# A minibinder on the helical face of ribosomal protein L31e

The surface covered by this binder was a largely helical face of 50S ribosomal protein L31e from Thermoprotei, where exposed tyrosines lay among arginines and lysines. The binder was a 78-residue miniprotein. All structures and outcomes here came from computational prediction, and none was measured in a laboratory.

Target sequence: MAGELQVFRTTLTPTVRGAISKVRRWFYASFYSKVKGEAREVSKENWAKLARMLIEKSNEQGLSDKAGRVTLYYYVKDGVFVPVKAEIEAFEIKPAGKVEITFSP

Starting binder sequence: NYFDESSEEFKEALLGVVAMSVFDRSERGIISKAEAEAIADELLELVRSGATLEQVIEALKRHFSDFDEEDFLEELAQ

Here is the predicted structure of the unmutated complex.
């Protein structure tokens, strides 16, 4: 039986690639480190498939090096991490100005 | 930006970055999948048992001669 839908969202990161890395770190902390045996192995397989999809889709859209964040929707079934949907938000960074400060003791 | 080693947020970040450090080496073929799982289980248990950041870093250095402490700390601070 599937558990209730849960959400994990990264902070905004300089690159979408970095946001995906934050999801990976969260996965290891939340699932890999807390369970052993079959549930852990299945969870890692699910993570590997999700990670491939995130990387492939962000690359296809030219977003991997853009600033962004990832939102992941998932549930837990008998200790198994089960992703449902992910959202990648990407942003263009534009310079806002430059100020030079010359130190004068 | 200094680490609050007493926080649950820090502990979860440490668990994640330690696991990533180990499994990155497996993904690069430096160690086998079985070796990575054994080392990760040991180090994650060390973190759970309340080891300090310094103790975790020393354990990583003992397992990996190529361990880059500055890179590890940068990952942890993100």
């Amino acid at each position: 039986m599937a558990g209730e839908l849960q959400v994990f969202r990264t902070t905004l990161t300089p690159t979408v690639r970095g946001a995906i890395s934050k999801v990976r770190r969260w996965f290891y902390a939340s699932f890999y480190s807390k369970v052993k045996g079959e549930a852990r192995e299945v969870s890692k397989e699910n993570w590997a498939k999700l990670a491939r999809m995130l990387i492939e889709k962000s690359n296809e859209q030219g977003l991997s090096d853009k600033a962004g964040r990832v939102t992941l929707y998932y549930y837990v079934k008998d200790g198994v991490f089960v992703p449902v949907k992910a959202e990648i938000e990407a942003f263009e960074i534009k310079p806002a100005g430059k100020v030079e400060i010359t130190f004068s003791p | 930006n200094y680490f609050d080693e007493s926080s649950e947020e820090f502990k979860e970040a440490l668990l994640g970055v330690v696991a990533m450090s180990v499994f990155d080496r497996s993904e690069r073929g430096i160690i086998s999948k079985a070796e990575a799982e054994a080392i990760a289980d040991e180090l994650l248990e060390l973190v759970r048992s309340g080891a300090t950041l310094e103790q975790v870093i020393e354990a990583l250095k003992r397992h990996f001669s190529d361990f880059d402490e500055e890179d590890f700390l940068e990952e942890l601070a993100q």

The binder's first helix lay across target R24, R25, Y28 and A29. Its second helix faced target Y32, S33 and R40, and its fourth reached R25. Each design was made from the best design so far and compared with it.

## The tyrosine patch and the arginines beside it

A19F/R48K changed binder A19, which rested against target Y28, and binder R48, which hydrogen-bonded to the side chain and backbone of target S33. The pair was predicted to bind worse, and no reliable pose emerged. Phenylalanine may have crowded the tyrosine, or lysine may have been unable to replace arginine's hydrogen bonds; the effects could not be separated.

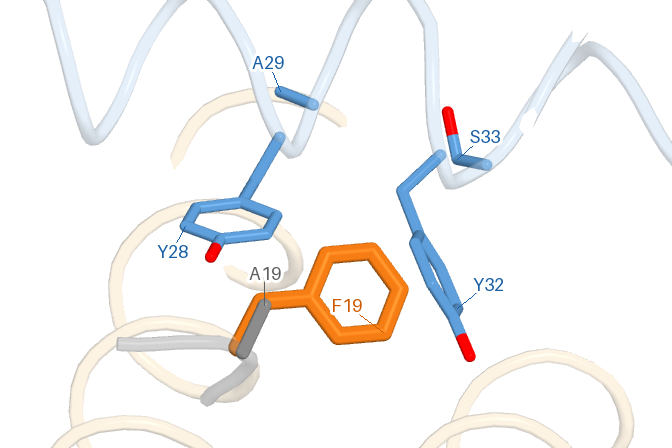
A19F near target Y28, A29, Y32 and S33, with the old side chain in gray, the new one in orange and target residues in blue. Here and below, any dashes link polar atoms that lie close in one sampled model; a bond that most other predictions lack is treated as absent in the text.

E75D shortened a fourth-helix glutamate whose backbone hydrogen-bonded to target R25. This was predicted to destabilize the complex greatly, and the binder's placement became uncertain. Aspartate keeps both charge and backbone, so the contact did not explain the loss, although its weaker preference for helices may have contributed.

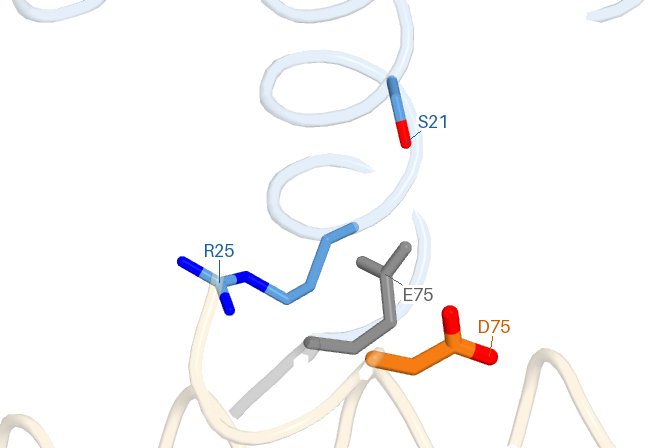
E75D beside target S21 and R25.

A19L/E27I replaced the binder alanine against target Y28 and the glutamate that formed a salt bridge with target R24. The design was predicted to bind worse and had no dependable pose. Isoleucine cannot pair with arginine's charge, a plausible cost, but leucine may have played a part too.

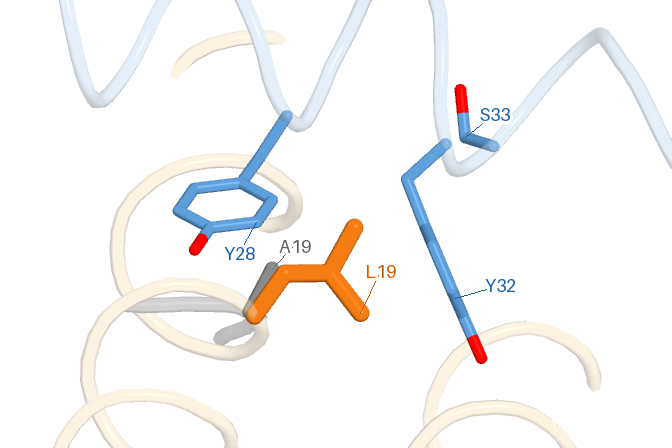
A19L with target Y28, Y32 and S33.

Binder G16 only grazed target R25, Y28 and A29. G16N was predicted to bind far worse, with no convincing placement. A glycine with few contacts can still matter, and here its lack of a side chain probably let the two helices approach closely.

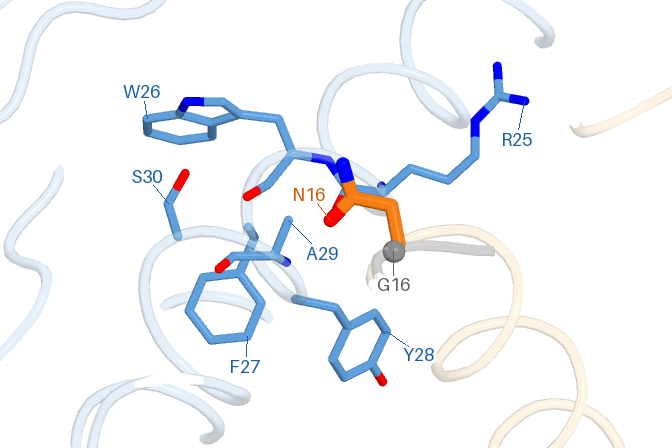
G16N, laid onto the earlier design's pose, near target R25, Y28 and A29.

E75Y put an aromatic ring on the binder residue whose backbone bonded to target R25. It was predicted to destabilize the complex severely and left the pose unresolved. Since aspartate had also fared poorly, glutamate's combination of length and charge may have suited this basic neighborhood.

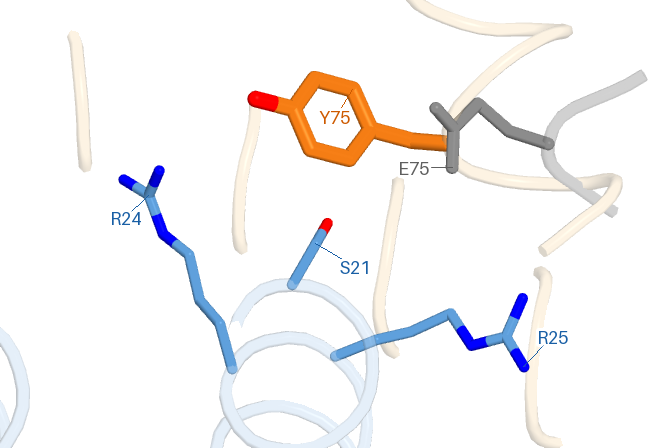
E75Y beside target S21, R24 and R25.

E27S exchanged the binder glutamate paired with target R24 for a small hydroxyl side chain. The design was predicted to bind much worse and could not be placed with confidence. Serine is short and neutral, so the likely cause was loss of the salt bridge.

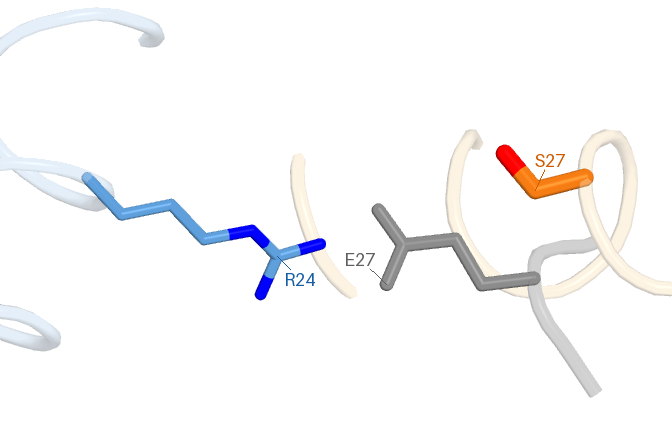
E27S and target R24.

A13S added a hydroxyl to a first-helix alanine that had no consistent target contact. It was predicted to bind better and became the best design so far. The serine just brushed target R25. A small polar group may suit the edge of an arginine, but so light a contact did not fully explain the gain.

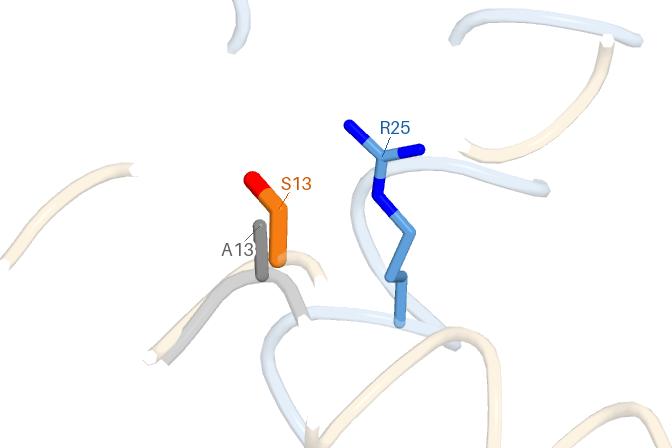
A13S and target R25.

## Nonpolar contacts and their charged borders

On the A13S background, L44H replaced a binder leucine lying against target Y32 and S33. The mutation was predicted to destabilize the complex. Histidine touched the same residues, and binder K33 no longer sat near the like charge of target K44. That apparent relief did not compensate, perhaps because the polar ring fitted the tyrosine less well than leucine had.

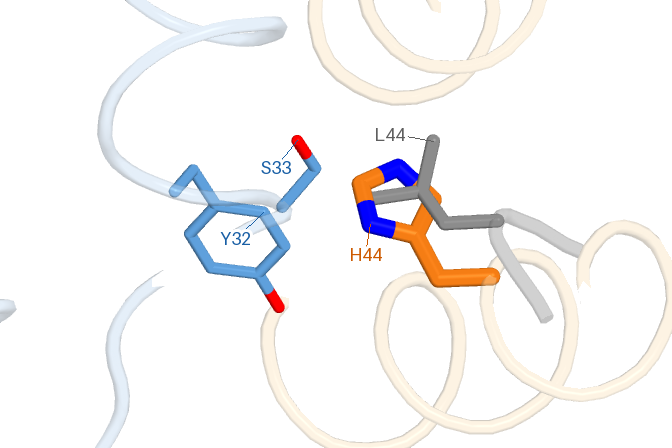
L44H against target Y32 and S33.

V17I added one carbon to a binder valine packed against target R25. Small as it was, the mutation was predicted to make binding far worse. Isoleucine still met R25, but a distant salt bridge, present in the A13S design between binder E37 and target K44, disappeared. The added bulk may have shifted the binder on the surface.

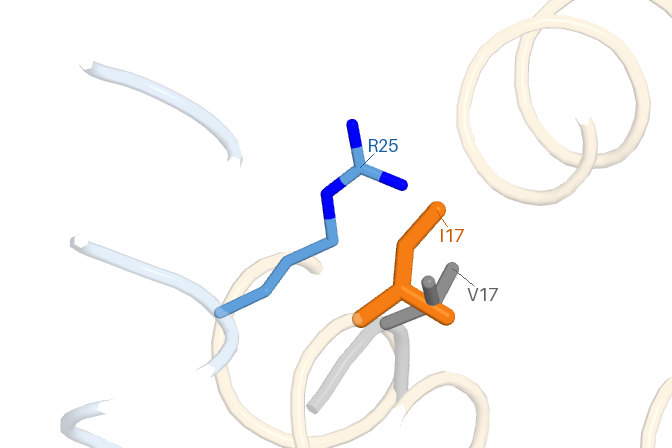
V17I against target R25.

Binder D41 formed a salt bridge with target R40. D41L was predicted to destabilize the complex strongly, and no trustworthy pose was found. Leucine resembles aspartate in outline, but it probably left the arginine without a charged partner.

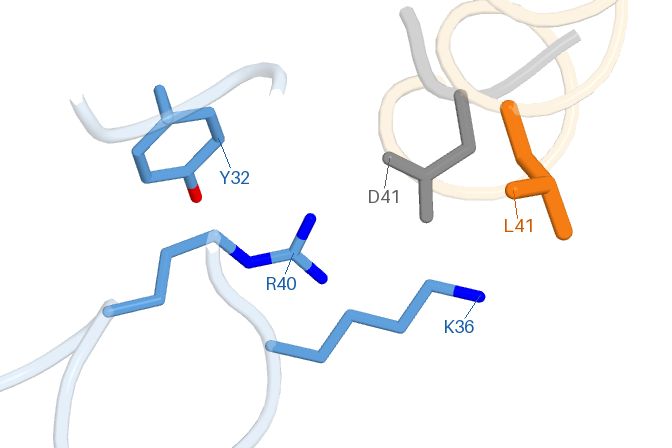
D41L among target Y32, K36 and R40.

L76Y enlarged a fourth-helix leucine that made only glancing contact with target R25. The design was predicted to bind far worse, and its position on the target was uncertain. So marginal a contact offered little explanation; tyrosine may have disturbed the binder's own packing.

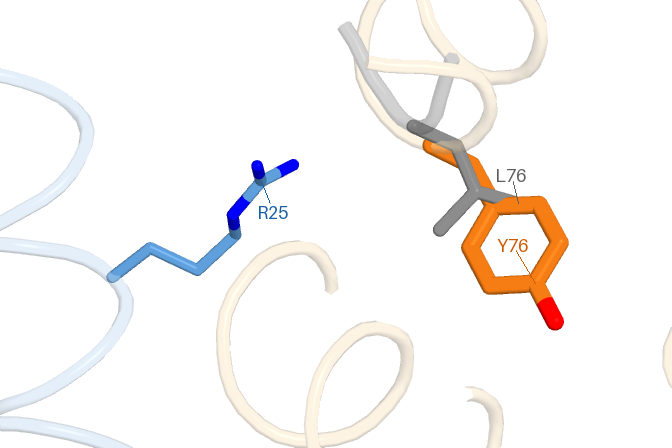
L76Y near target R25.

E27Q swapped the binder carboxylate paired with target R24 for an amide of similar size. This too was predicted to bind much worse, without a settled pose. Glutamine retains reach and hydrogen bonding, so the result, like that of E27S, pointed to the negative charge itself.

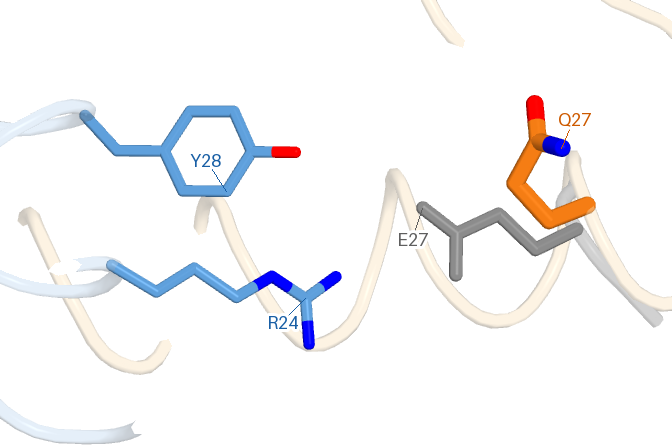
E27Q, laid onto the earlier design's pose, with target R24 and Y28.

A19S/E27R altered the binder's alanine against target Y28 and its glutamate opposite target R24. Together they were predicted to destabilize the complex greatly. Serine still touched Y28, and binder E75 gained a salt bridge with target R25, but the new arginine stood close to R24. Repulsion was a likely contributor, though serine's share was unknown.

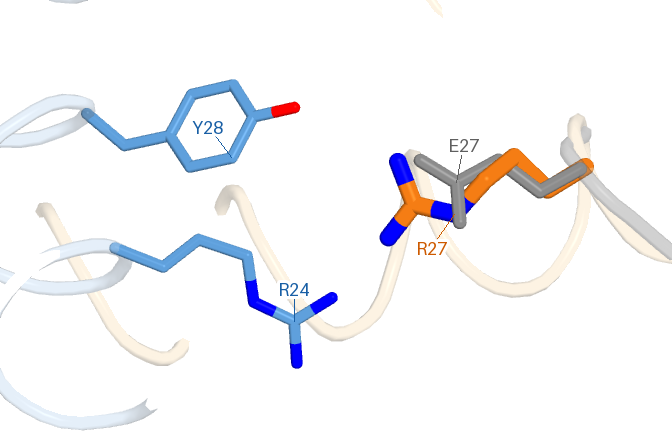
E27R beside target R24 and Y28.

D41V put a branched nonpolar residue in place of the binder aspartate bridging to target R40. Much worse binding was predicted, and no pose was credible. With leucine and valine faring alike, the missing charge seemed a better explanation than side-chain size.

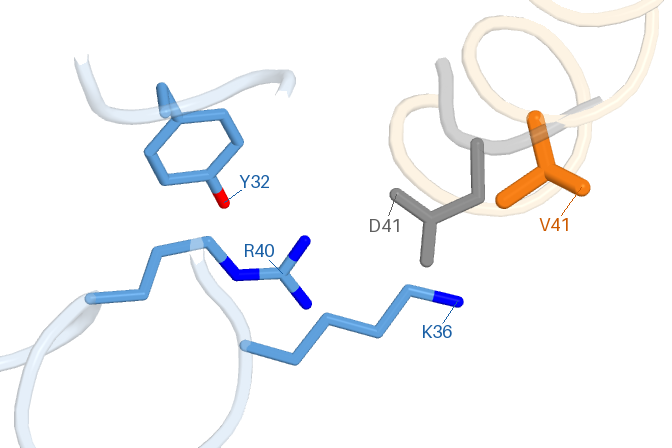
D41V among target Y32, K36 and R40.

Binder E37 had mixed surroundings, forming a salt bridge with target K44 while lying near the like charge of target E41. E37Q was predicted to bind far worse and gave no firm placement. Attraction to the nearby positive charge apparently outweighed any repulsion from E41.

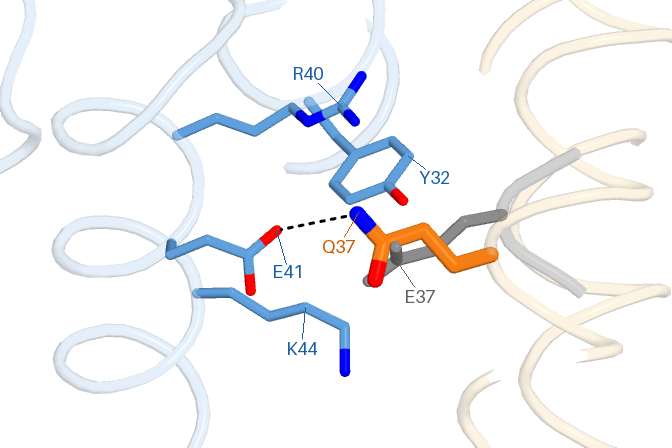
E37Q with target Y32, R40, E41 and K44.

## The center and ends of the binding face

A19P/Q78N changed the binder alanine on target Y28 and the terminal glutamine, whose backbone hydrogen-bonded to target R25. The combination was predicted to stabilize the complex greatly and, retaining A13S, became the best design so far. Proline lay against both Y28 and Y32, while asparagine kept the backbone bond. Binder L15 gained a backbone hydrogen bond to target S33, binder F23 reached target K44, and binder E37 switched its salt bridge from K44 to R40.

Proline often disrupts helices, but its compact ring also packs well against aromatic faces, and it may have reseated the first helix. Neither mutation was tested alone, so the gain belonged to the pair.

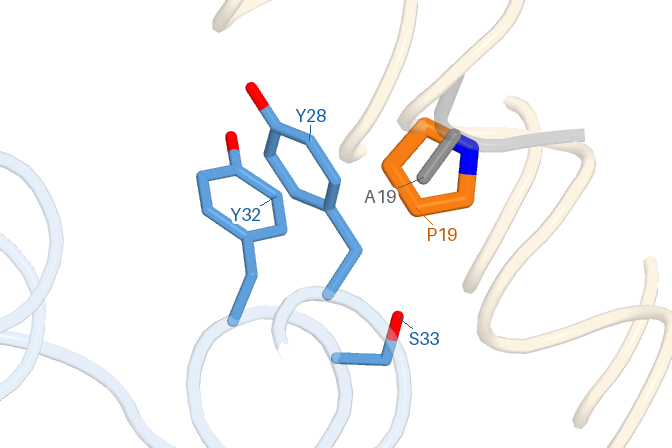
A19P with target Y28, Y32 and S33.

P19I/D24S replaced that proline between target Y28 and Y32, along with a binder aspartate salt-bridged to target R24. The design was predicted to bind far worse. Isoleucine still met both tyrosines, but serine hardly reached R24, and binder L15 lost its contacts with target A29 and S33. A salt bridge from binder E75 to target R25 and a backbone hydrogen bond from binder N78 to target K22 did not make up the difference. Lost charge, a displaced helix or both could have been responsible.

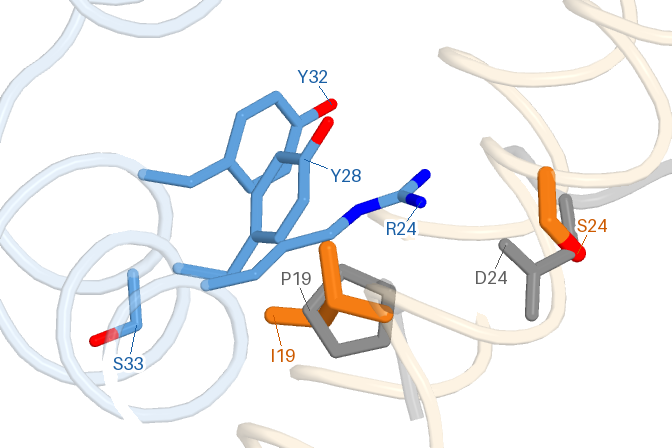
P19I/D24S with target R24, Y28, Y32 and S33.

E27F/E37L removed the binder glutamates paired with target R24 and R40, the latter also close to target E41. The mutations were predicted to destabilize the complex severely. Phenylalanine found no lasting contact, and leucine only skimmed target Y32. Binder A40 lost its packing on Y32, and binder D41 its hydrogen bond to that tyrosine. As with the earlier single mutations at both positions, neutral side chains appeared to be poor substitutes for the acids.

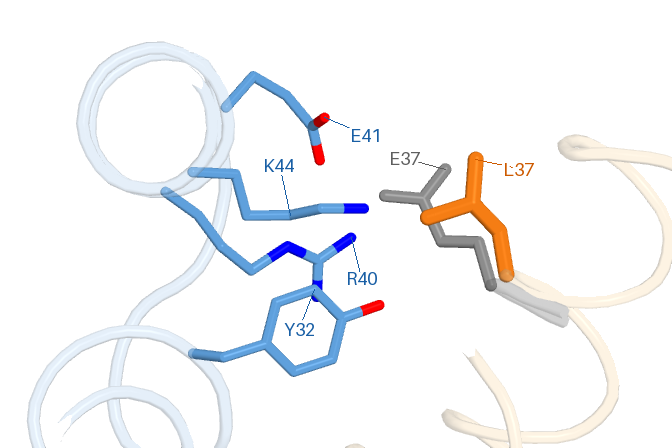
E37L with target Y32, R40, E41 and K44.

## The whole interface

The best design overall was A13S/A19P/Q78N. It was predicted to bind far better than the starting binder, with a confidently modelled interface.

Final binder sequence: NYFDESSEEFKESLLGVVPMSVFDRSERGIISKAEAEAIADELLELVRSGATLEQVIEALKRHFSDFDEEDFLEELAN

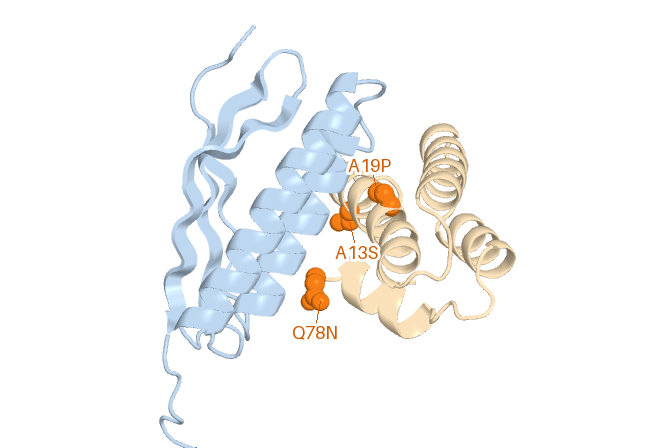
The final complex, with the target in pale blue, the binder in pale orange and side chains that differ from the start as orange spheres.

The predictions favored a close-fitting nonpolar center. Binder P19, M20, F23, A40 and L44 covered target Y28 and Y32, with L15 on target A29 and S33 and V17 on target R25. Glycine was preferred to asparagine at binder position 16, valine to isoleucine at 17, and leucine to histidine at 44. Serine was favored at 13, and proline at 19 in company with N78.

Around that center, the predictions favored acids facing the target's basic residues: binder D24 and E27 at target R24, and binder E37 and D41 at target R40. The evidence was clearest for E27, E37 and D41, each of which was changed alone. Binder E75 and L76 were also best retained near target R25, while binder E12 at target K34 and binder R48 at target S33 were present but never tested separately. The changes to avoid were neutralizing or reversing the acids, even one lying near a like charge, and adding bulk at binder positions 16, 17 and 76.